# Nanobody substitutions against an NRDE family protein

The target, an NRDE family protein from a Bacteroidia bacterium: MCTVTYVPLKSNSYILTQNRDEGYNRPHALSPKIYNQEGSSLLYPKDPVGNGTWMATSDNGLSACLLNGAFEKHKRNLPYDKSRGLILLDLFAYGNVPDFISDYKLNNIEPFTIIAIDKRNGGFEIAWDENILHSNKFSLDQHQIWSSSTLYSLSQKKERHQWYKDKIALGEMKHWDNAMQFHLQSNNNTENAILMKREHVGTVSVTSVKLSDETTEMKYLDLQNKEEIKVNLNTAVLNK

The starting nanobody: EVQLVESGGGLVQAGGSLRLSCVASGINIEFYTMAWYRQPPGNERDWVATIGLKKIEYADSVKGRFTVSRDNAKNTLYLQMNSLEPEDTATYYCWDNMFEIWGQGTLVTVSS

The target site includes a helix carrying D177, N178, M180, Q181 and L184, strands carrying K219, L221 and K226 through K230, and the loop residues L195, L223 and N225. The nanobody meets it with its N-terminus and its binding loops, CDR1, CDR2 and CDR3. Numbering runs sequentially along each chain and follows no antibody scheme.

All structures and binding outcomes here are computational estimates, and none has been measured. Each variant is made from the baseline, the best design so far, and compared with it.

## Y32W and L53W

Is the Y32W, L53W variant predicted to bind better than the baseline, worse, or the same?

Result: Far worse. In the starting nanobody, Y32 of CDR1 rests against target E228, and L53 of CDR2 lies along target K226, E227 and E228. With both tryptophans, no reliable complex is predicted. The larger rings may crowd this strand, but neither can be blamed individually.

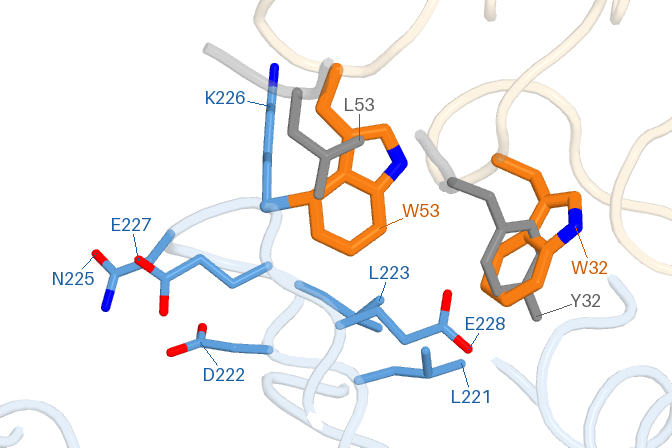
Y32W and L53W near target L221, L223 and K226 through E228, with old side chains gray, new ones orange and target residues blue. Each close-up shows one of several predicted models, with close polar atoms joined by dashes; the description keeps to bonds found in a majority of the models.

## F99I

What is the expected binding outcome of F99I?

Result: Probably greatly diminished binding. Binder F99, in CDR3, nestles against target D177, M180 and K219, whereas the isoleucine variant cannot be placed with confidence. Isoleucine is also hydrophobic, which suggests that the size or flat shape of the ring matters.

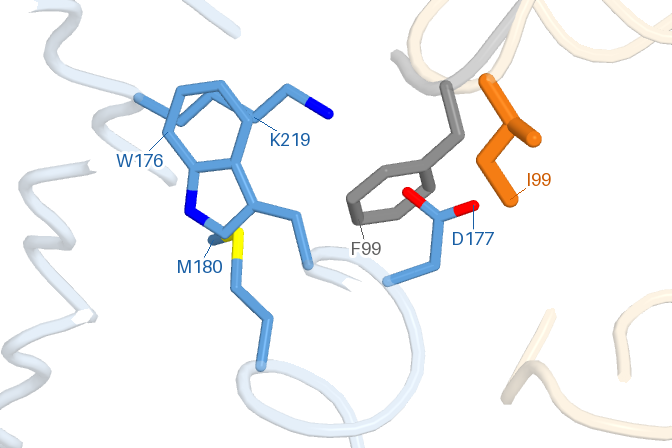
F99I beside target W176, D177, M180 and K219.

## N28Y

Is the N28Y variant predicted to bind worse than the baseline?

Result: Yes, much worse. Binder N28, in CDR1, has a backbone hydrogen bond with target Q181. Tyrosine leaves the binding arrangement uncertain, perhaps because its bulky ring keeps the loop from approaching the helix.

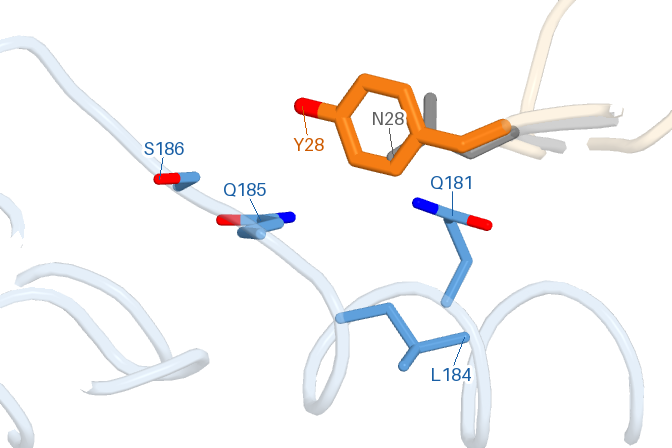
N28Y laid onto the baseline pose, near target Q181, L184, Q185 and S186.

## F31L and K54S

With F31L and K54S, is modelled binding better, worse, or the same?

Result: Far worse. Binder F31 sits on a hydrophobic patch formed by target L184, L195 and L223. Binder K54 leans on target K226 and hydrogen-bonds to the backbone of N225. The variant yields no dependable pose. Either shorter side chain might fall short of its partners, and their effects cannot be separated.

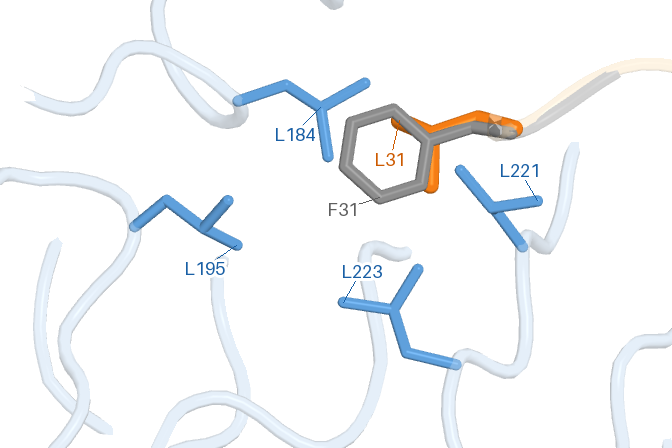
F31L laid onto the baseline pose, among target L184, L195, L221 and L223.

## M98L and F99W

What is expected of binding with M98L and F99W?

Result: Probably a steep decline. Binder M98 lies against target K219, E228 and K230, with a backbone hydrogen bond to K219, while neighboring F99 reaches the helix. No convincing complex emerges after the substitutions. Branched leucine may fit less well than flexible methionine, tryptophan may be too large, or both.

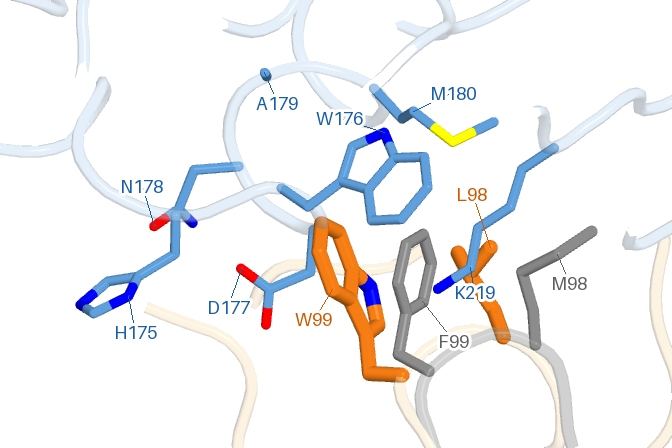
M98L and F99W laid onto the baseline pose, near target W176, D177, M180 and K219.

## G26S

Is the G26S variant expected to bind worse than the baseline?

Result: No, it is predicted to bind better, and G26S joins the baseline. Binder G26, in CDR1, only grazes target Q181, and serine grazes N178 as well. Such faint contacts do not explain the gain. One possibility is that serine, being less flexible than glycine, steadies the loop.

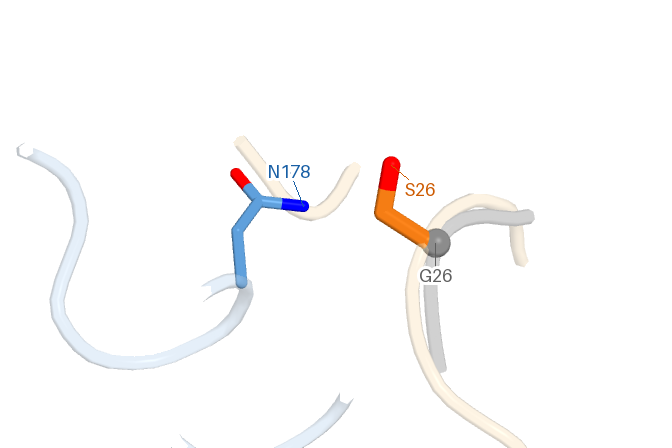
G26S beside target N178.

## F99G

Does F99G make predicted binding better, worse, or the same?

Result: Much worse. Glycine removes the binder side chain that meets target D177, M180 and K219, and the nanobody no longer has a well-defined position. As with isoleucine, losing the ring's packing is a likely cause.

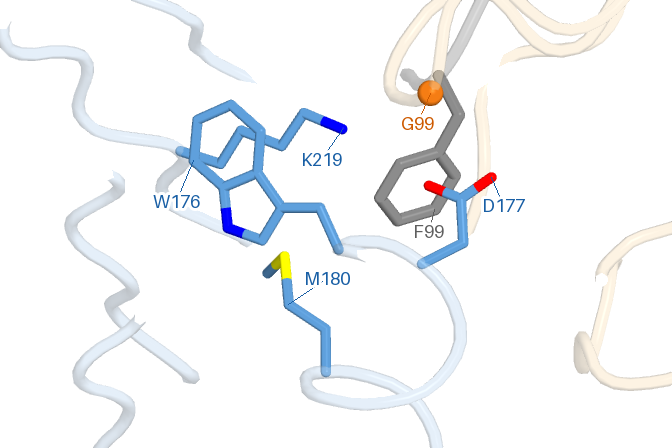
F99G beside target W176, D177, M180 and K219.

## T33G

What is the expected binding outcome of T33G?

Result: Probably much weaker binding. Binder T33, in CDR1, hydrogen-bonds to target E228 through both backbone and side chain. The glycine variant gives no trustworthy complex. It lacks threonine's hydroxyl, and its added flexibility may also loosen the backbone interaction.

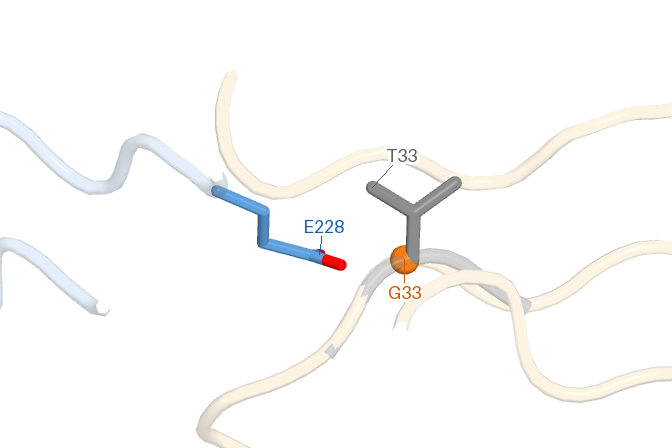
T33G beside target E228.

## F99R

Is the F99R variant predicted to bind worse than the baseline?

Result: Yes, far worse. The packing of binder F99 against target D177, M180 and K219 gives way to an uncertain pose. Arginine could in principle pair with D177, but it also brings positive charge toward K219 and nonpolar M180. This spot appears to prefer a phenyl ring.

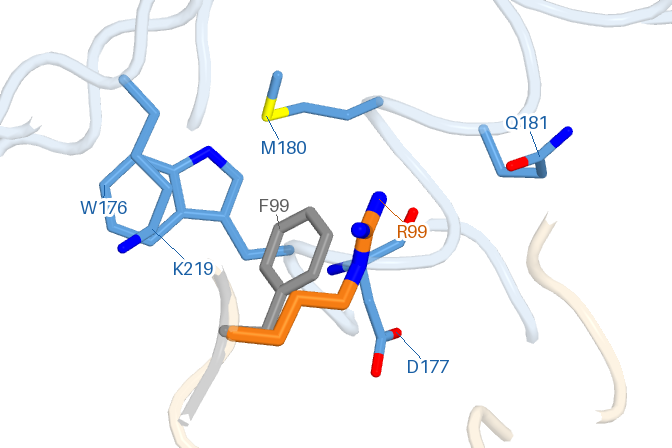
F99R laid onto the baseline pose, near target W176, D177, M180, Q181 and K219.

## I27L

Is the I27L variant expected to bind better than the baseline, worse, or the same?

Result: Far worse. Binder I27, in CDR1, brushes target D177 and Q181, while leucine brushes only Q181. Elsewhere, binder L53 loses its packing against target E228. The local change seems too small to explain the drop, so isoleucine's shape may help position the loop and, through it, the nanobody.

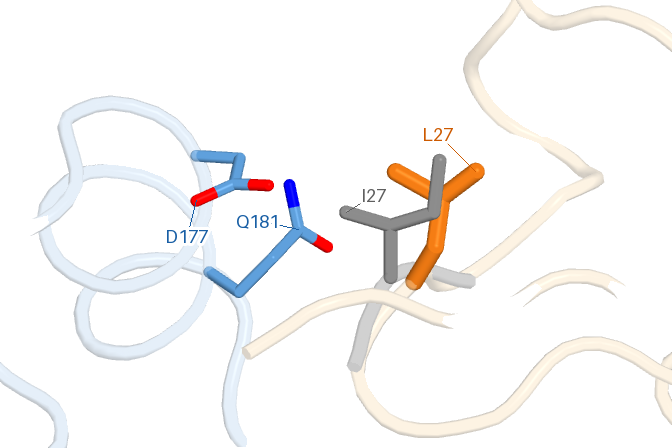
I27L beside target D177 and Q181.

## N28G and Y32R

What binding outcome is expected from N28G with Y32R?

Result: Probably sharply reduced binding. In the current baseline, binder N28 rests against target Q181 and keeps its backbone hydrogen bond, while binder Y32 contacts target L221. The variant has no reliable placement. Glycine may slacken CDR1, and arginine may be ill suited to a leucine surface, but either could be responsible.

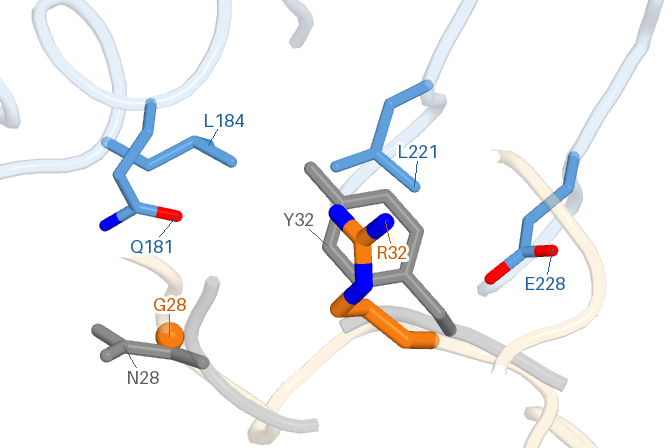
N28G and Y32R near target Q181, L184, L221 and E228.

## I27Y

Does I27Y worsen predicted binding?

Result: Yes, greatly. Binder I27 makes only light contact with target D177 and Q181, yet with tyrosine no credible complex is found. Together with I27L, this suggests that the position has shape requirements that its target contacts do not reveal.

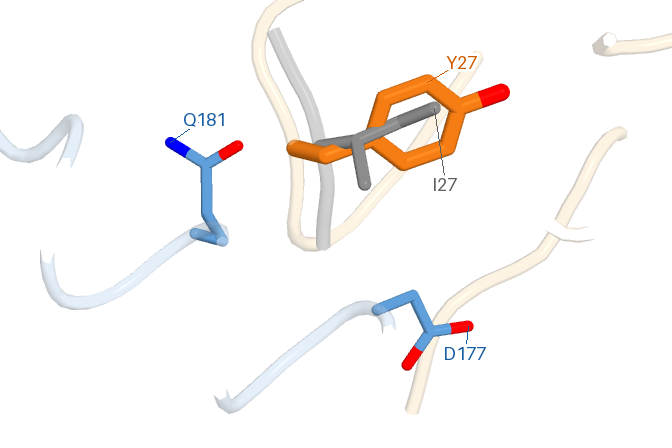
I27Y laid onto the baseline pose, beside target D177 and Q181.

## N28D

With N28D, is computed binding better, worse, or the same?

Result: Better, so N28D joins G26S in the baseline. Like asparagine, binder D28 has a backbone hydrogen bond with target Q181, but its side chain now hydrogen-bonds to Q181 where asparagine only packs. Aspartate is nearly the same size, and its carboxylate readily accepts a hydrogen bond from glutamine's amide, which plausibly accounts for the gain.

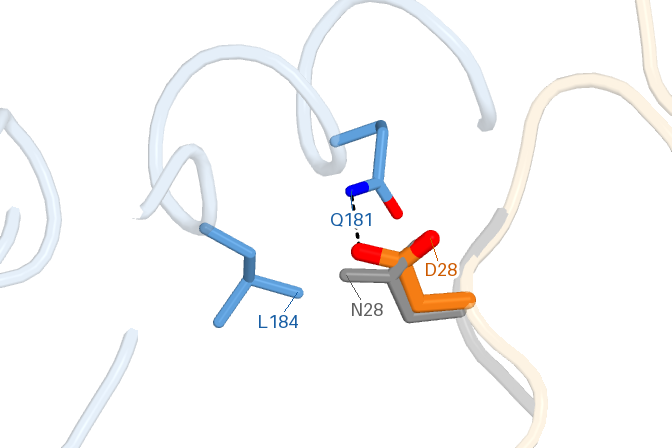
N28D beside target Q181 and L184.

## N97W

What is the expected binding outcome of N97W?

Result: Probably greatly diminished binding. Binder N97, in CDR3, hydrogen-bonds to target E228 and has a backbone hydrogen bond with K230. With tryptophan, the pose is unresolved. In this baseline, the large ring may find no fit that makes up for asparagine's polar contact.

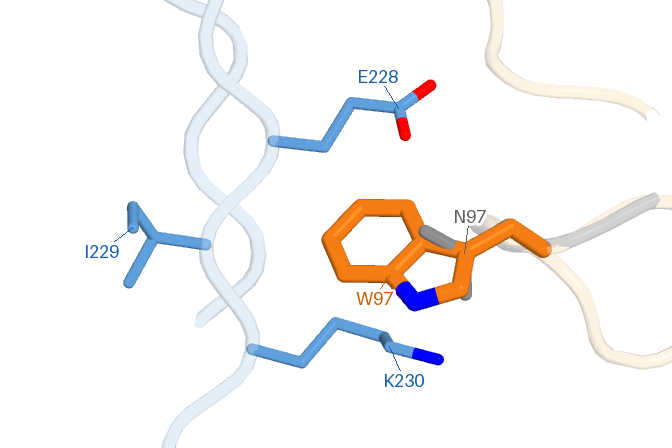
N97W laid onto the baseline pose, beside target E228, I229 and K230.

## Y32F and N97W

Is the Y32F, N97W variant predicted to bind worse than the baseline?

Result: No, it is predicted to bind better, and both substitutions are carried forward. Binder W97 gives up the hydrogen bond to target E228 but lies along E228, I229 and K230, keeping the backbone bond with K230. Binder F32 contacts target L184, where tyrosine contacts L221. Elsewhere, binder D28 gains packing against target Q181, and binder M98 loses it against target L221.

Only Y32F separates this variant from N97W alone, so removing the tyrosine hydroxyl appears to let the interface accommodate tryptophan. Y32F is not tested by itself, which leaves open how much W97 contributes.

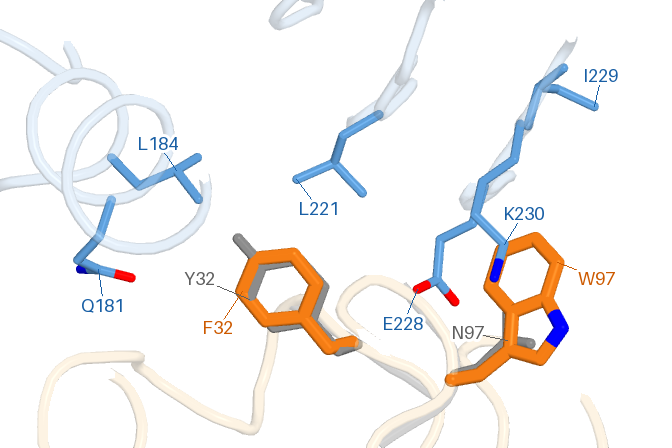
Y32F and N97W near target Q181, L184, L221, E228, I229 and K230.

## F31K and M98Y

Do F31K and M98Y make predicted binding better, worse, or the same?

Result: Much worse. Binder F31 now covers target L184, L195, L221 and L223, while binder M98 fits against target K219, E228 and K230. The variant cannot be positioned with confidence. Burying lysine's charge among leucines is likely costly, and tyrosine may be too bulky for methionine's place, though neither effect is isolated.

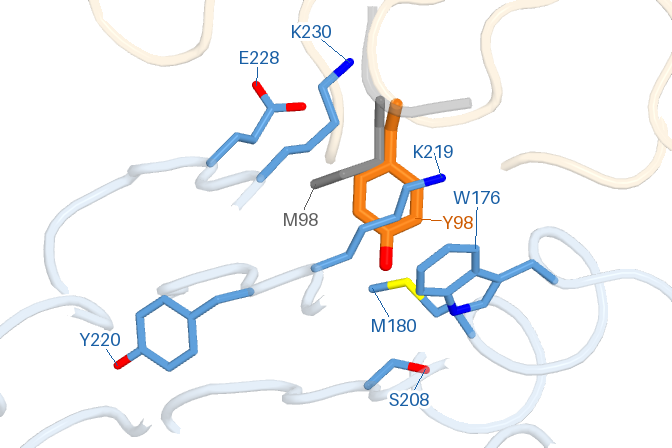
M98Y laid onto the baseline pose, near target M180, K219, Y220, E228 and K230.

## I27W and K54R

What is expected of binding with I27W and K54R?

Result: Probably a large loss. In this baseline, binder I27 presses against target D177, and binder K54 against target K226. No dependable complex is predicted for the variant. Trouble from tryptophan would agree with the other substitutions at position 27, but arginine may also contribute despite keeping the positive charge.

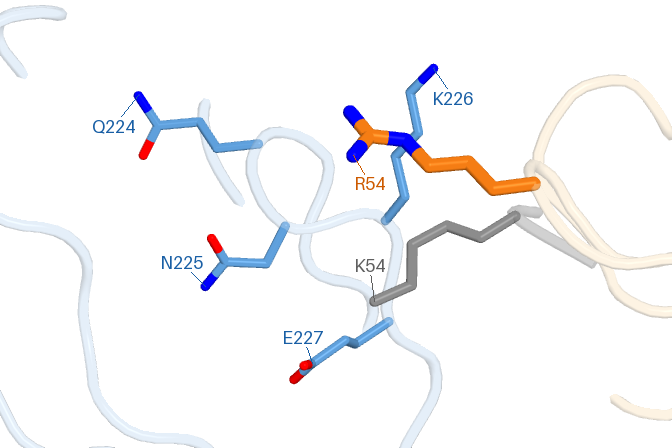
K54R laid onto the baseline pose, near target Q224, N225, K226 and E227.

## The resulting design

The best design overall carries G26S, N28D, Y32F and N97W: EVQLVESGGGLVQAGGSLRLSCVASSIDIEFFTMAWYRQPPGNERDWVATIGLKKIEYADSVKGRFTVSRDNAKNTLYLQMNSLEPEDTATYYCWDWMFEIWGQGTLVTVSS

It is predicted to bind far better than the starting nanobody, and its interface is modelled with confidence.

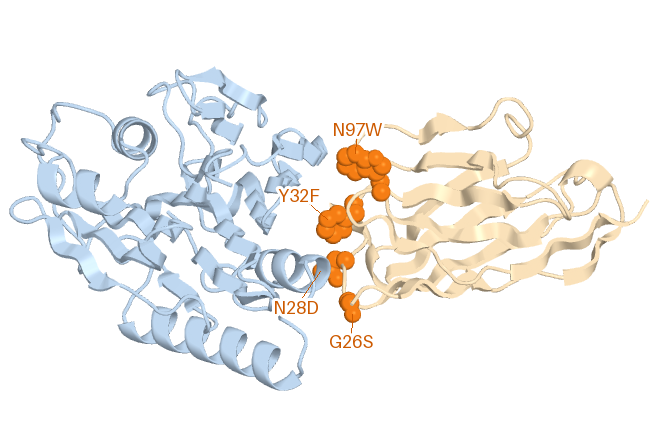
The whole final complex, with the target pale blue, the binder pale orange and the side chains of G26S, N28D, Y32F and N97W as orange spheres.

## What this target wants from a binder

The predictions favor phenylalanine at binder position 31, on the target's leucine patch, and at 99, against target W176, D177, M180 and K219. They also favor binder F32 and W97 together, with F32 on target L184 and W97 along E228 through K230. Flexible M98 is retained against the target's strands.

Around this packing, the favored polar side chains are binder D28, bonding to target Q181, and binder T33, bonding to target E228. Binder S26 and I27 are preferred despite their modest contacts, possibly for loop shape. The modelled interface also includes binder L53 and K54 against target K226, backbone bonds from binder E1 and V2 to the helix, and a salt bridge from binder E100 to target K230, although none of these positions is varied alone.

The predictions argue against replacing binder F99 with a smaller or positively charged side chain, putting leucine or tyrosine at 27, tyrosine at 28 or glycine at 33, and introducing W97 while Y32 remains. The unfavorable substitutions at 31, 32, 53, 54 and 98 occur only in pairs, so the caution there applies to those combinations.